The target was the PTS EIIA type-1 domain-containing protein from Peptostreptococcaceae.

Target sequence: MFPIFKKKKKQEVITSCISGKIVPIEKVNDGVFSAKILGEGVGIYPHEEIVLSPCDGEIVSVMQETKHAIGIKTSNNMEILIHVGINTVSMKGLGFDIFVKEGDKVSKGDKLISFSRTLIKDNNLDDVVIMVVTNSDQFENIDFKTDIDEVSNDTIILSLDNK

Starting minibinder sequence: DEEEEEEEEEMEEIKALIKELRKSHEKEIEEADEDEKEKKRRAFIDLLIRIADDFQENGGEPVLKYLLPQLQ

Every structure and binding outcome here was predicted by a model that scores interfaces, and none was measured.

## Variant 1

We begin with a variant that had alanine in place of Glu26, histidine in place of Arg41, valine in place of Ile45 and arginine in place of Gln56. On the target, Glu26 had hydrogen-bonded to Gln138, Arg41 sat near like-charged Lys73, Ile45 touched Ser61, and Gln56 bonded to Asp30 and the Asn87 backbone.

By the score, it was far inferior to the starting baseline. The model found no reliable placement, leaving the cause open.

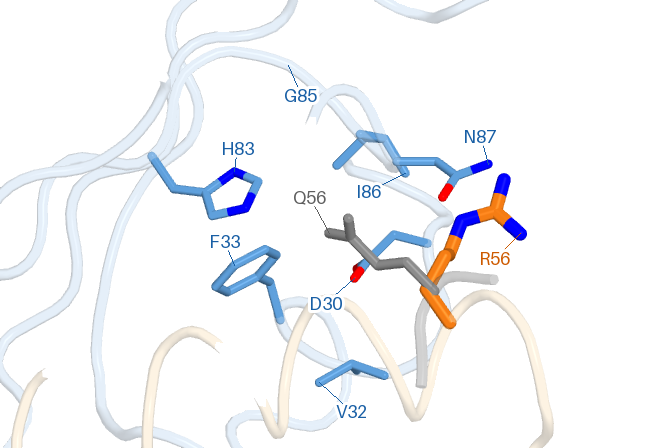
Arginine in place of Gln56 near target Asp30, Val32 and Asn87, with the old side chain gray, the new orange and target residues blue. Throughout, dashed lines are the polar contacts of just the one model drawn; only those that persist from model to model count as bonds in the text.

## Variant 2

Next came tyrosine in place of Ala52, which rested against target Phe33 from the binder's second helix.

The score judged this inferior. Tyrosine reached target Val32 and His83 and hydrogen-bonded to Asp30, while the binder's Gln56 traded its bond to that side chain for one to the backbone. The ring probably crowded its neighbor.

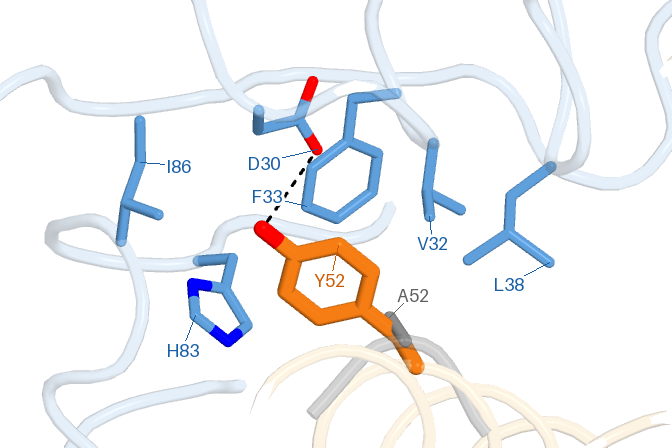
Tyrosine in place of Ala52, with target Asp30, Phe33 and His83.

## Variant 3

This variant put alanine in place of Ile18, histidines in place of Arg41 and Arg42, and aspartate in place of Glu57. Ile18 had touched target Ile37, Arg41 lay near target Lys73, Arg42 formed a salt bridge with target Glu58, and Glu57's backbone bonded to target Asn87.

It scored as far inferior, with a complex too uncertain to explain why.

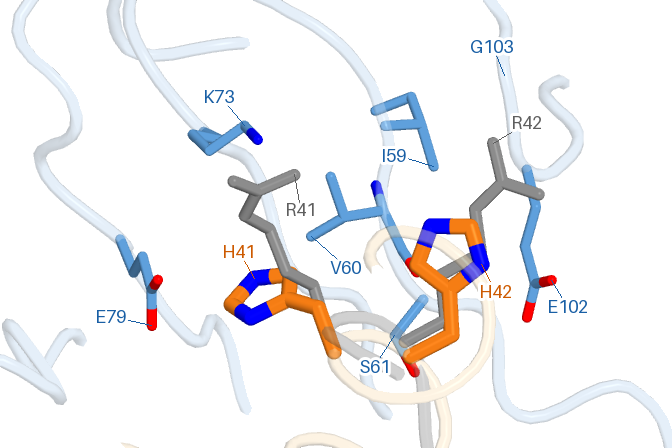
Histidines in place of Arg41 and Arg42, with target Val60, Lys73 and Glu102.

## Variant 4

Now consider leucine in place of Phe55, whose ring lay against target Val32.

This was superior by the score and became the baseline. Leucine kept that hydrophobic contact, so a ring seemed unnecessary, but the contacts did not explain the gain.

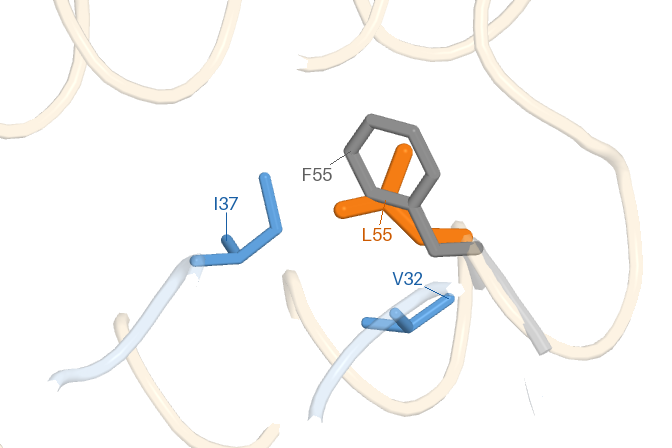
Leucine in place of Phe55, with target Val32 and Ile37.

## Variant 5

Here we had tyrosine in place of Lys15, glutamate in place of Arg42, leucine in place of Ile49 and serine in place of Glu57. On the target, Lys15 had touched Ile37, Arg42 paired with Glu58, Ile49 nestled among Met63, Ala69 and Leu81, and Glu57 bonded to Asn87.

The result was far inferior by the score. Most contacts survived, but the new glutamate faced target Glu58, and repulsion where there had been attraction may have contributed.

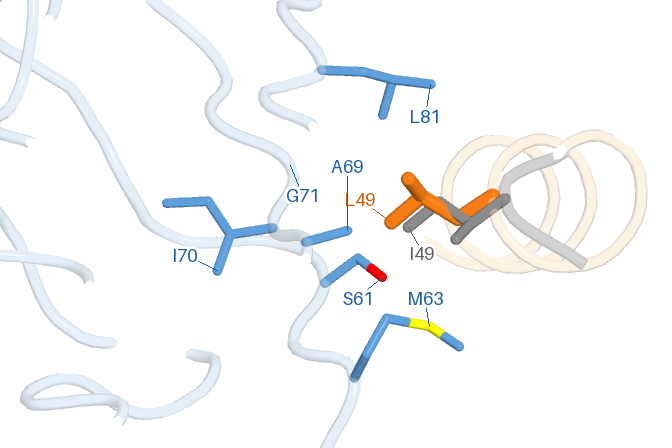
Leucine in place of Ile49, with target Met63, Ala69 and Leu81.

## Variant 6

The mutations were alanine in place of Leu48, methionine in place of Leu55, and valines in place of Ile49 and Gln56. Leu48 had covered target Leu38 and Thr134, Ile49 the patch around target Ala69, and Leu55 target Val32, while Gln56 bonded to target Asp30 and Asn87.

The score put it far below the baseline. Methionine reached target Ile37, but the shorter residues let go of Thr134, Ala69, Asp30 and Asn87. Thinner packing and lost hydrogen bonds probably both mattered.

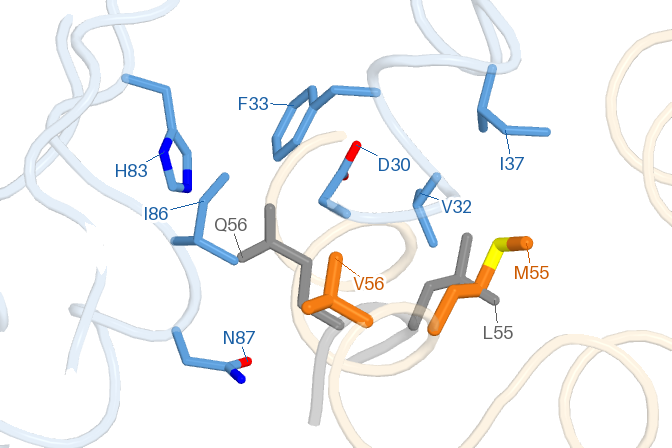
Valine in place of Gln56 and methionine in place of Leu55, with target Asp30, Val32 and Ile37.

## Variant 7

This one carried lysine in place of Arg22, tyrosine in place of Ile45, isoleucine in place of Leu48 and serine in place of Gln56. Arg22 had formed a salt bridge with target Glu79, Ile45 touched target Ser61 and Glu79, and Leu48 and Gln56 retained the partners just described.

It proved far inferior by the score. Tyrosine bonded to the target backbone at Ile72 and Ile80, but the salt bridge, Leu48's contact with target Thr134 and Gln56's bonds disappeared. Those losses may have outweighed the additions.

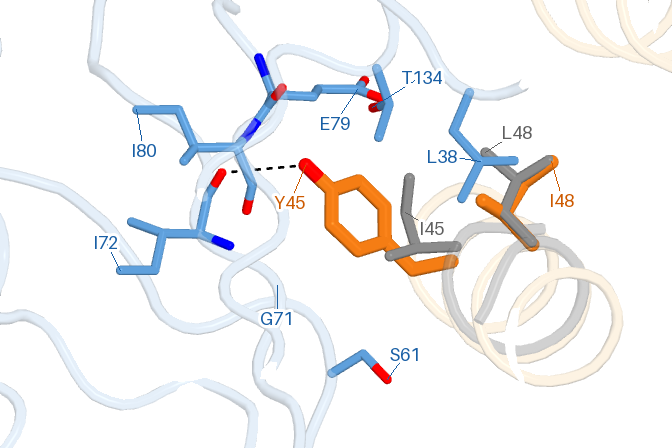
Tyrosine in place of Ile45 and isoleucine in place of Leu48, with target Leu38, Ile72 and Ile80.

## Variant 8

We then had leucine in place of Ile18, aspartate in place of Ile49, and valines in place of Asp46 and Leu55. On the target, Ile18 had grazed Ile37 and Leu38, Asp46 bonded to Ser61, Ile49 met Met63, Ala69 and Leu81, and Leu55 touched Val32.

Scoring found it far inferior. The Ser61 bond vanished, and aspartate retained only Met63. Burying a charge against a hydrophobic patch is costly, making it a likely contributor.

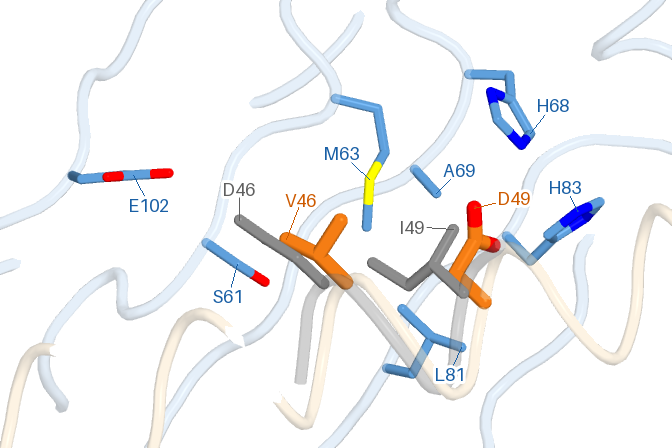
Aspartate in place of Ile49 and valine in place of Asp46, with target Ser61, Met63 and Leu81.

## Variant 9

Early in the second helix, proline stood in place of Glu38, which had paired with target Lys73 while lying near like-charged target Glu58.

The score rated this superior, and it was carried forward. Proline made no lasting target contact, and the binder's Arg42 lost its salt bridge with Glu58. Relieved repulsion or a stiffer helix start might explain the gain.

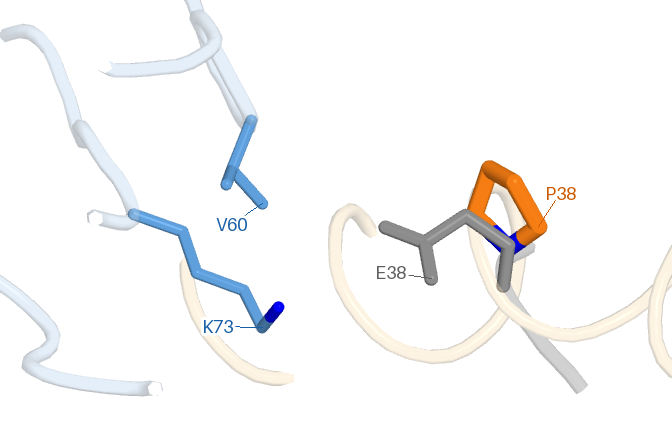
Proline in place of Glu38, with target Val60 and Lys73.

## Variant 10

Phenylalanine returned in place of Leu55, beside target Val32.

The score was about level, so leucine stayed. The ring touched target Gly31 as well as Val32. Leucine's earlier advantage therefore seemed to depend on its surroundings.

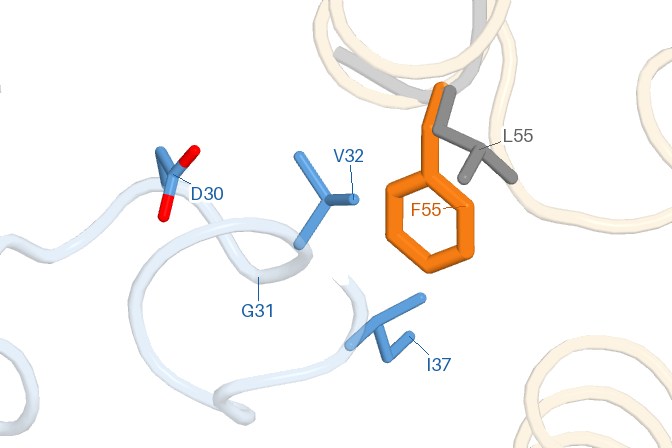
Phenylalanine in place of Leu55, with target Gly31 and Val32.

## Variant 11

This variant combined isoleucine in place of Met11, tryptophans in place of Lys15 and Gln56, and histidine in place of Glu57. Met11 and Lys15 had touched target Ile37, Lys15 also bonded to the target's Ala35 backbone, Gln56 bonded to target Asp30 and Asn87, and Glu57 brushed target Val89.

It was far inferior by the score, and its placement was unreliable. Bulky rings at hydrogen-bonding positions were one possible cause.

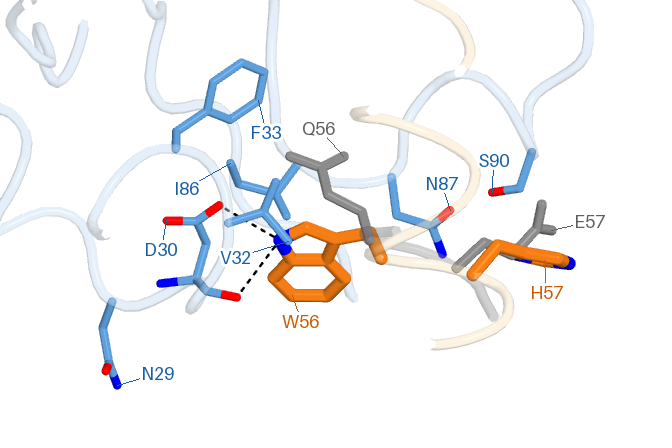
Tryptophan in place of Gln56 and histidine in place of Glu57, with target Asp30, Ile86 and Asn87.

## Variant 12

Next were glutamate in place of Arg41, methionines in place of Ala52 and Asp53, and arginine in place of Leu55. On the target, Arg41 had touched Lys73, Ala52 Phe33 and Leu55 Val32, while Asp53 hydrogen-bonded to His68 and His83.

The score marked it far inferior, and no trustworthy complex emerged. Methionine could not reproduce aspartate's bonds, though that mutation was never isolated.

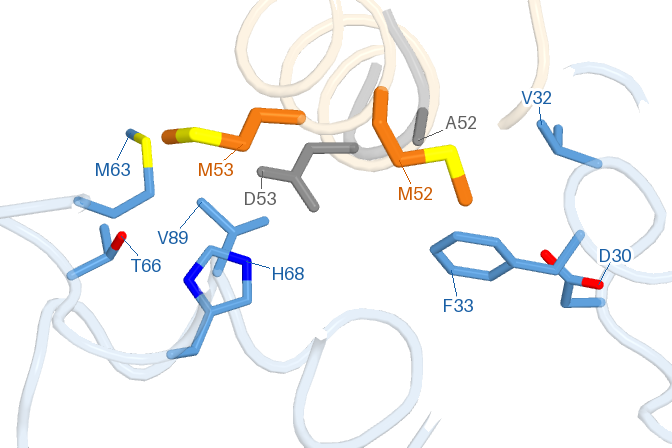
Methionines in place of Ala52 and Asp53, with target Phe33, His68 and Val89.

## Variant 13

Here glutamine went in place of Glu57, which only skimmed target Asn87, Val89 and Ser90.

By the score, little changed, and the baseline stood. Glutamine leaned on Val89 and bonded to Asn87 through its own backbone. The charge at this edge seemed dispensable.

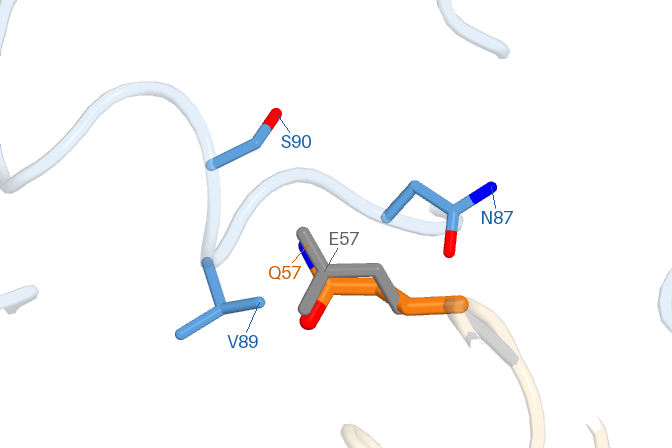
Glutamine in place of Glu57, with target Asn87, Val89 and Ser90.

## Variant 14

The mutations were arginine in place of Lys15, lysine in place of Glu26, histidine in place of Arg42 and phenylalanine in place of Leu55. On the target, Lys15 had bonded to Ala35 and Glu26 to Gln138, Arg42 lay along Val60, Ser61 and Glu102, and Leu55 touched Val32.

This set scored as far inferior. Arginine preserved lysine's contacts, histidine bonded to Glu102, and phenylalanine had been neutral alone. Lysine at position 26 lost hold of the target, making it a plausible but unproven cause.

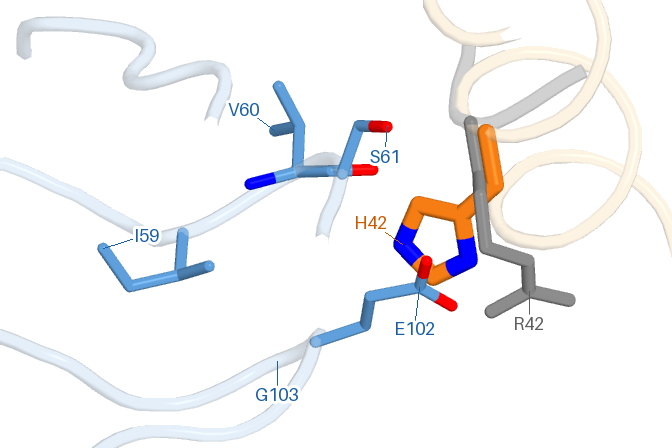
Histidine in place of Arg42, with target Val60, Ser61 and Glu102.

## Variant 15

Now take methionine in place of Arg42, phenylalanine in place of Ile45, histidine in place of Ile49 and serine in place of Asp53. Arg42 and Ile45 had touched target Val60 and Ser61, Ile49 occupied the hydrophobic patch, and Asp53 bonded to target His68 and His83.

Far inferior was the score's verdict. Both rings reached additional target residues, but serine lost the histidine bonds. That loss, and a polar ring on a greasy patch, probably hurt.

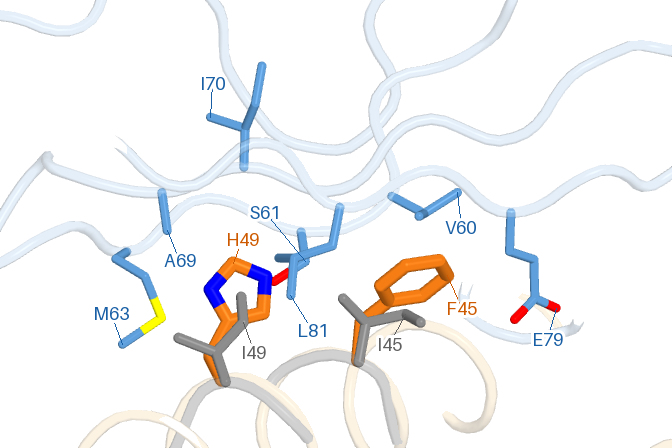
Histidine in place of Ile49 and phenylalanine in place of Ile45, with target Ser61, Met63 and Leu81.

## Variant 16

This variant brought histidine in place of Arg42, threonine in place of Asp46, valine in place of Ala52 and glutamine in place of Glu57. On the target, Arg42 had touched Val60, Ser61 and Glu102, Asp46 bonded to Ser61, Ala52 met Phe33, and Glu57 grazed Val89.

It was superior by the score, and all four mutations entered the baseline. Histidine bonded to Glu102, threonine kept the Ser61 bond without a negative charge, and glutamine rested on Val89. Valine reached target Val32 and Leu38 as well as Phe33, perhaps filling space without tyrosine's crowding. No single mutation could be credited.

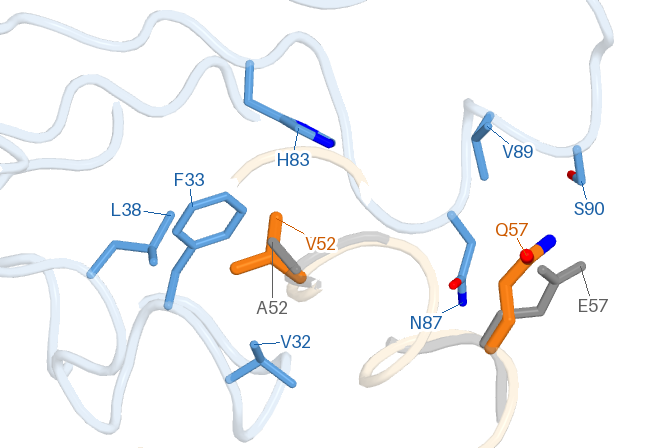
Valine in place of Ala52 and glutamine in place of Glu57, with target Phe33, Leu38 and Val89.

## Variant 17

Then came leucine in place of Met11, alanine in place of Leu21, and methionines in place of Arg22 and Ile45. Met11 had touched target Ile37 and Ile45 target Ser61, while Leu21 had no regular target partner. Arg22 paired with target Glu79 and bonded to the target's Thr134 backbone.

The score placed it as inferior. Methionine at 45 spread across more of the target, but methionine at 22 lost both polar links, a likely cost.

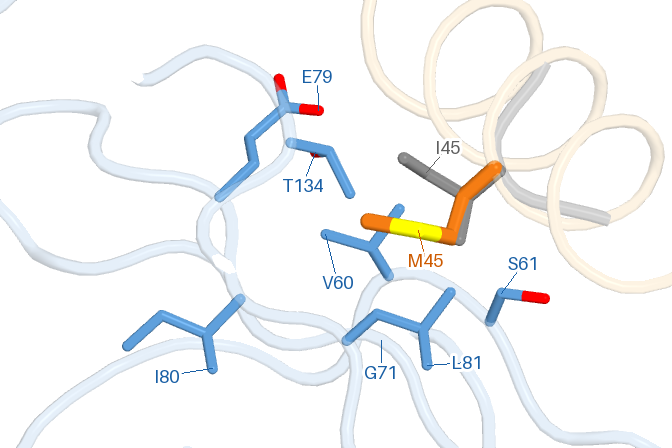
Methionine in place of Ile45, with target Ser61, Glu79 and Leu81.

## Variant 18

Here we had lysine in place of Pro38, which stood clear of the target.

The two were comparable by the score, and proline remained. Lysine only brushed target Glu58 and Glu102. This suggested that removing glutamate had mattered more than proline's stiffness.

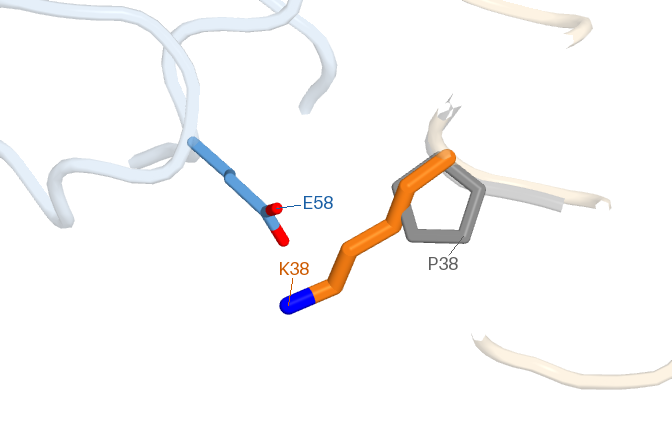
Lysine in place of Pro38, with target Glu58.

## Variant 19

This variant had histidine in place of Phe44, which made no sustained target contact.

By the score, it was inferior. Histidine also stayed off the target, yet the binder's Arg22 lost its salt bridge with target Glu79 to the binder's Arg41. Phenylalanine may have supported the packing between the binder's helices.

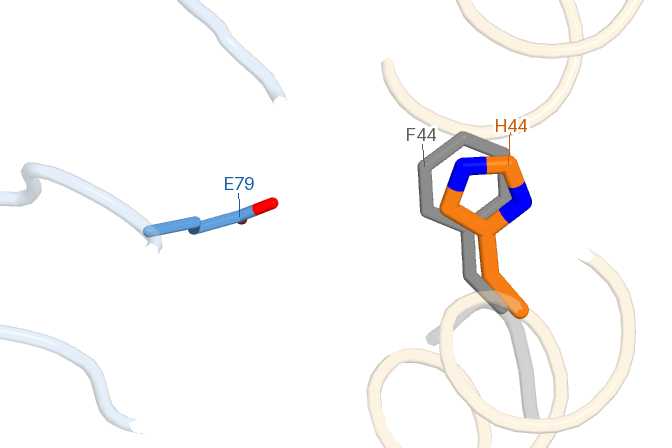
Histidine in place of Phe44, with target Glu79.

## What the predictions favored

The best design was variant 16, far superior to the start by the score and with a confidently predicted interface. It carried Pro38, His42, Thr46, Val52, Leu55 and Gln57.

Final sequence: DEEEEEEEEEMEEIKALIKELRKSHEKEIEEADEDEKPKKRHAFITLLIRIVDDLQQNGGEPVLKYLLPQLQ

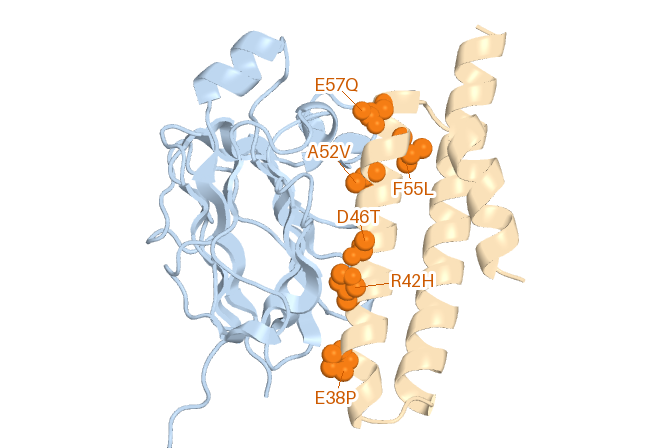
The whole final complex, with the target pale blue, the binder pale orange and side chains that differ from the start as orange spheres.

The predictions favored a hydrophobic center along the binder's second helix: Leu48 against target Leu38 and Thr134, Ile49 against target Met63, Ala69 and Leu81, a compact Val52 against target Phe33, and leucine or phenylalanine at 55 against target Val32.

Around it, they favored matched polar groups. Asp53 bonded to target His68 and His83, Gln56 to target Asp30 and Asn87, Thr46 to target Ser61, and His42 to target Glu102. From the first helix, Arg22 engaged target Glu79, Glu26 reached target Gln138, and Met11 and Lys15 covered target Ile37. Most of these preferences were inferred from combined mutations.

The predictions argued against glutamate at 38, tyrosine at 52 and histidine at 44. More tentatively, they discouraged an acid at 42, polar residues at 49, and giving up the polar links at 22, 26, 53 or 56 in exchange for broader packing.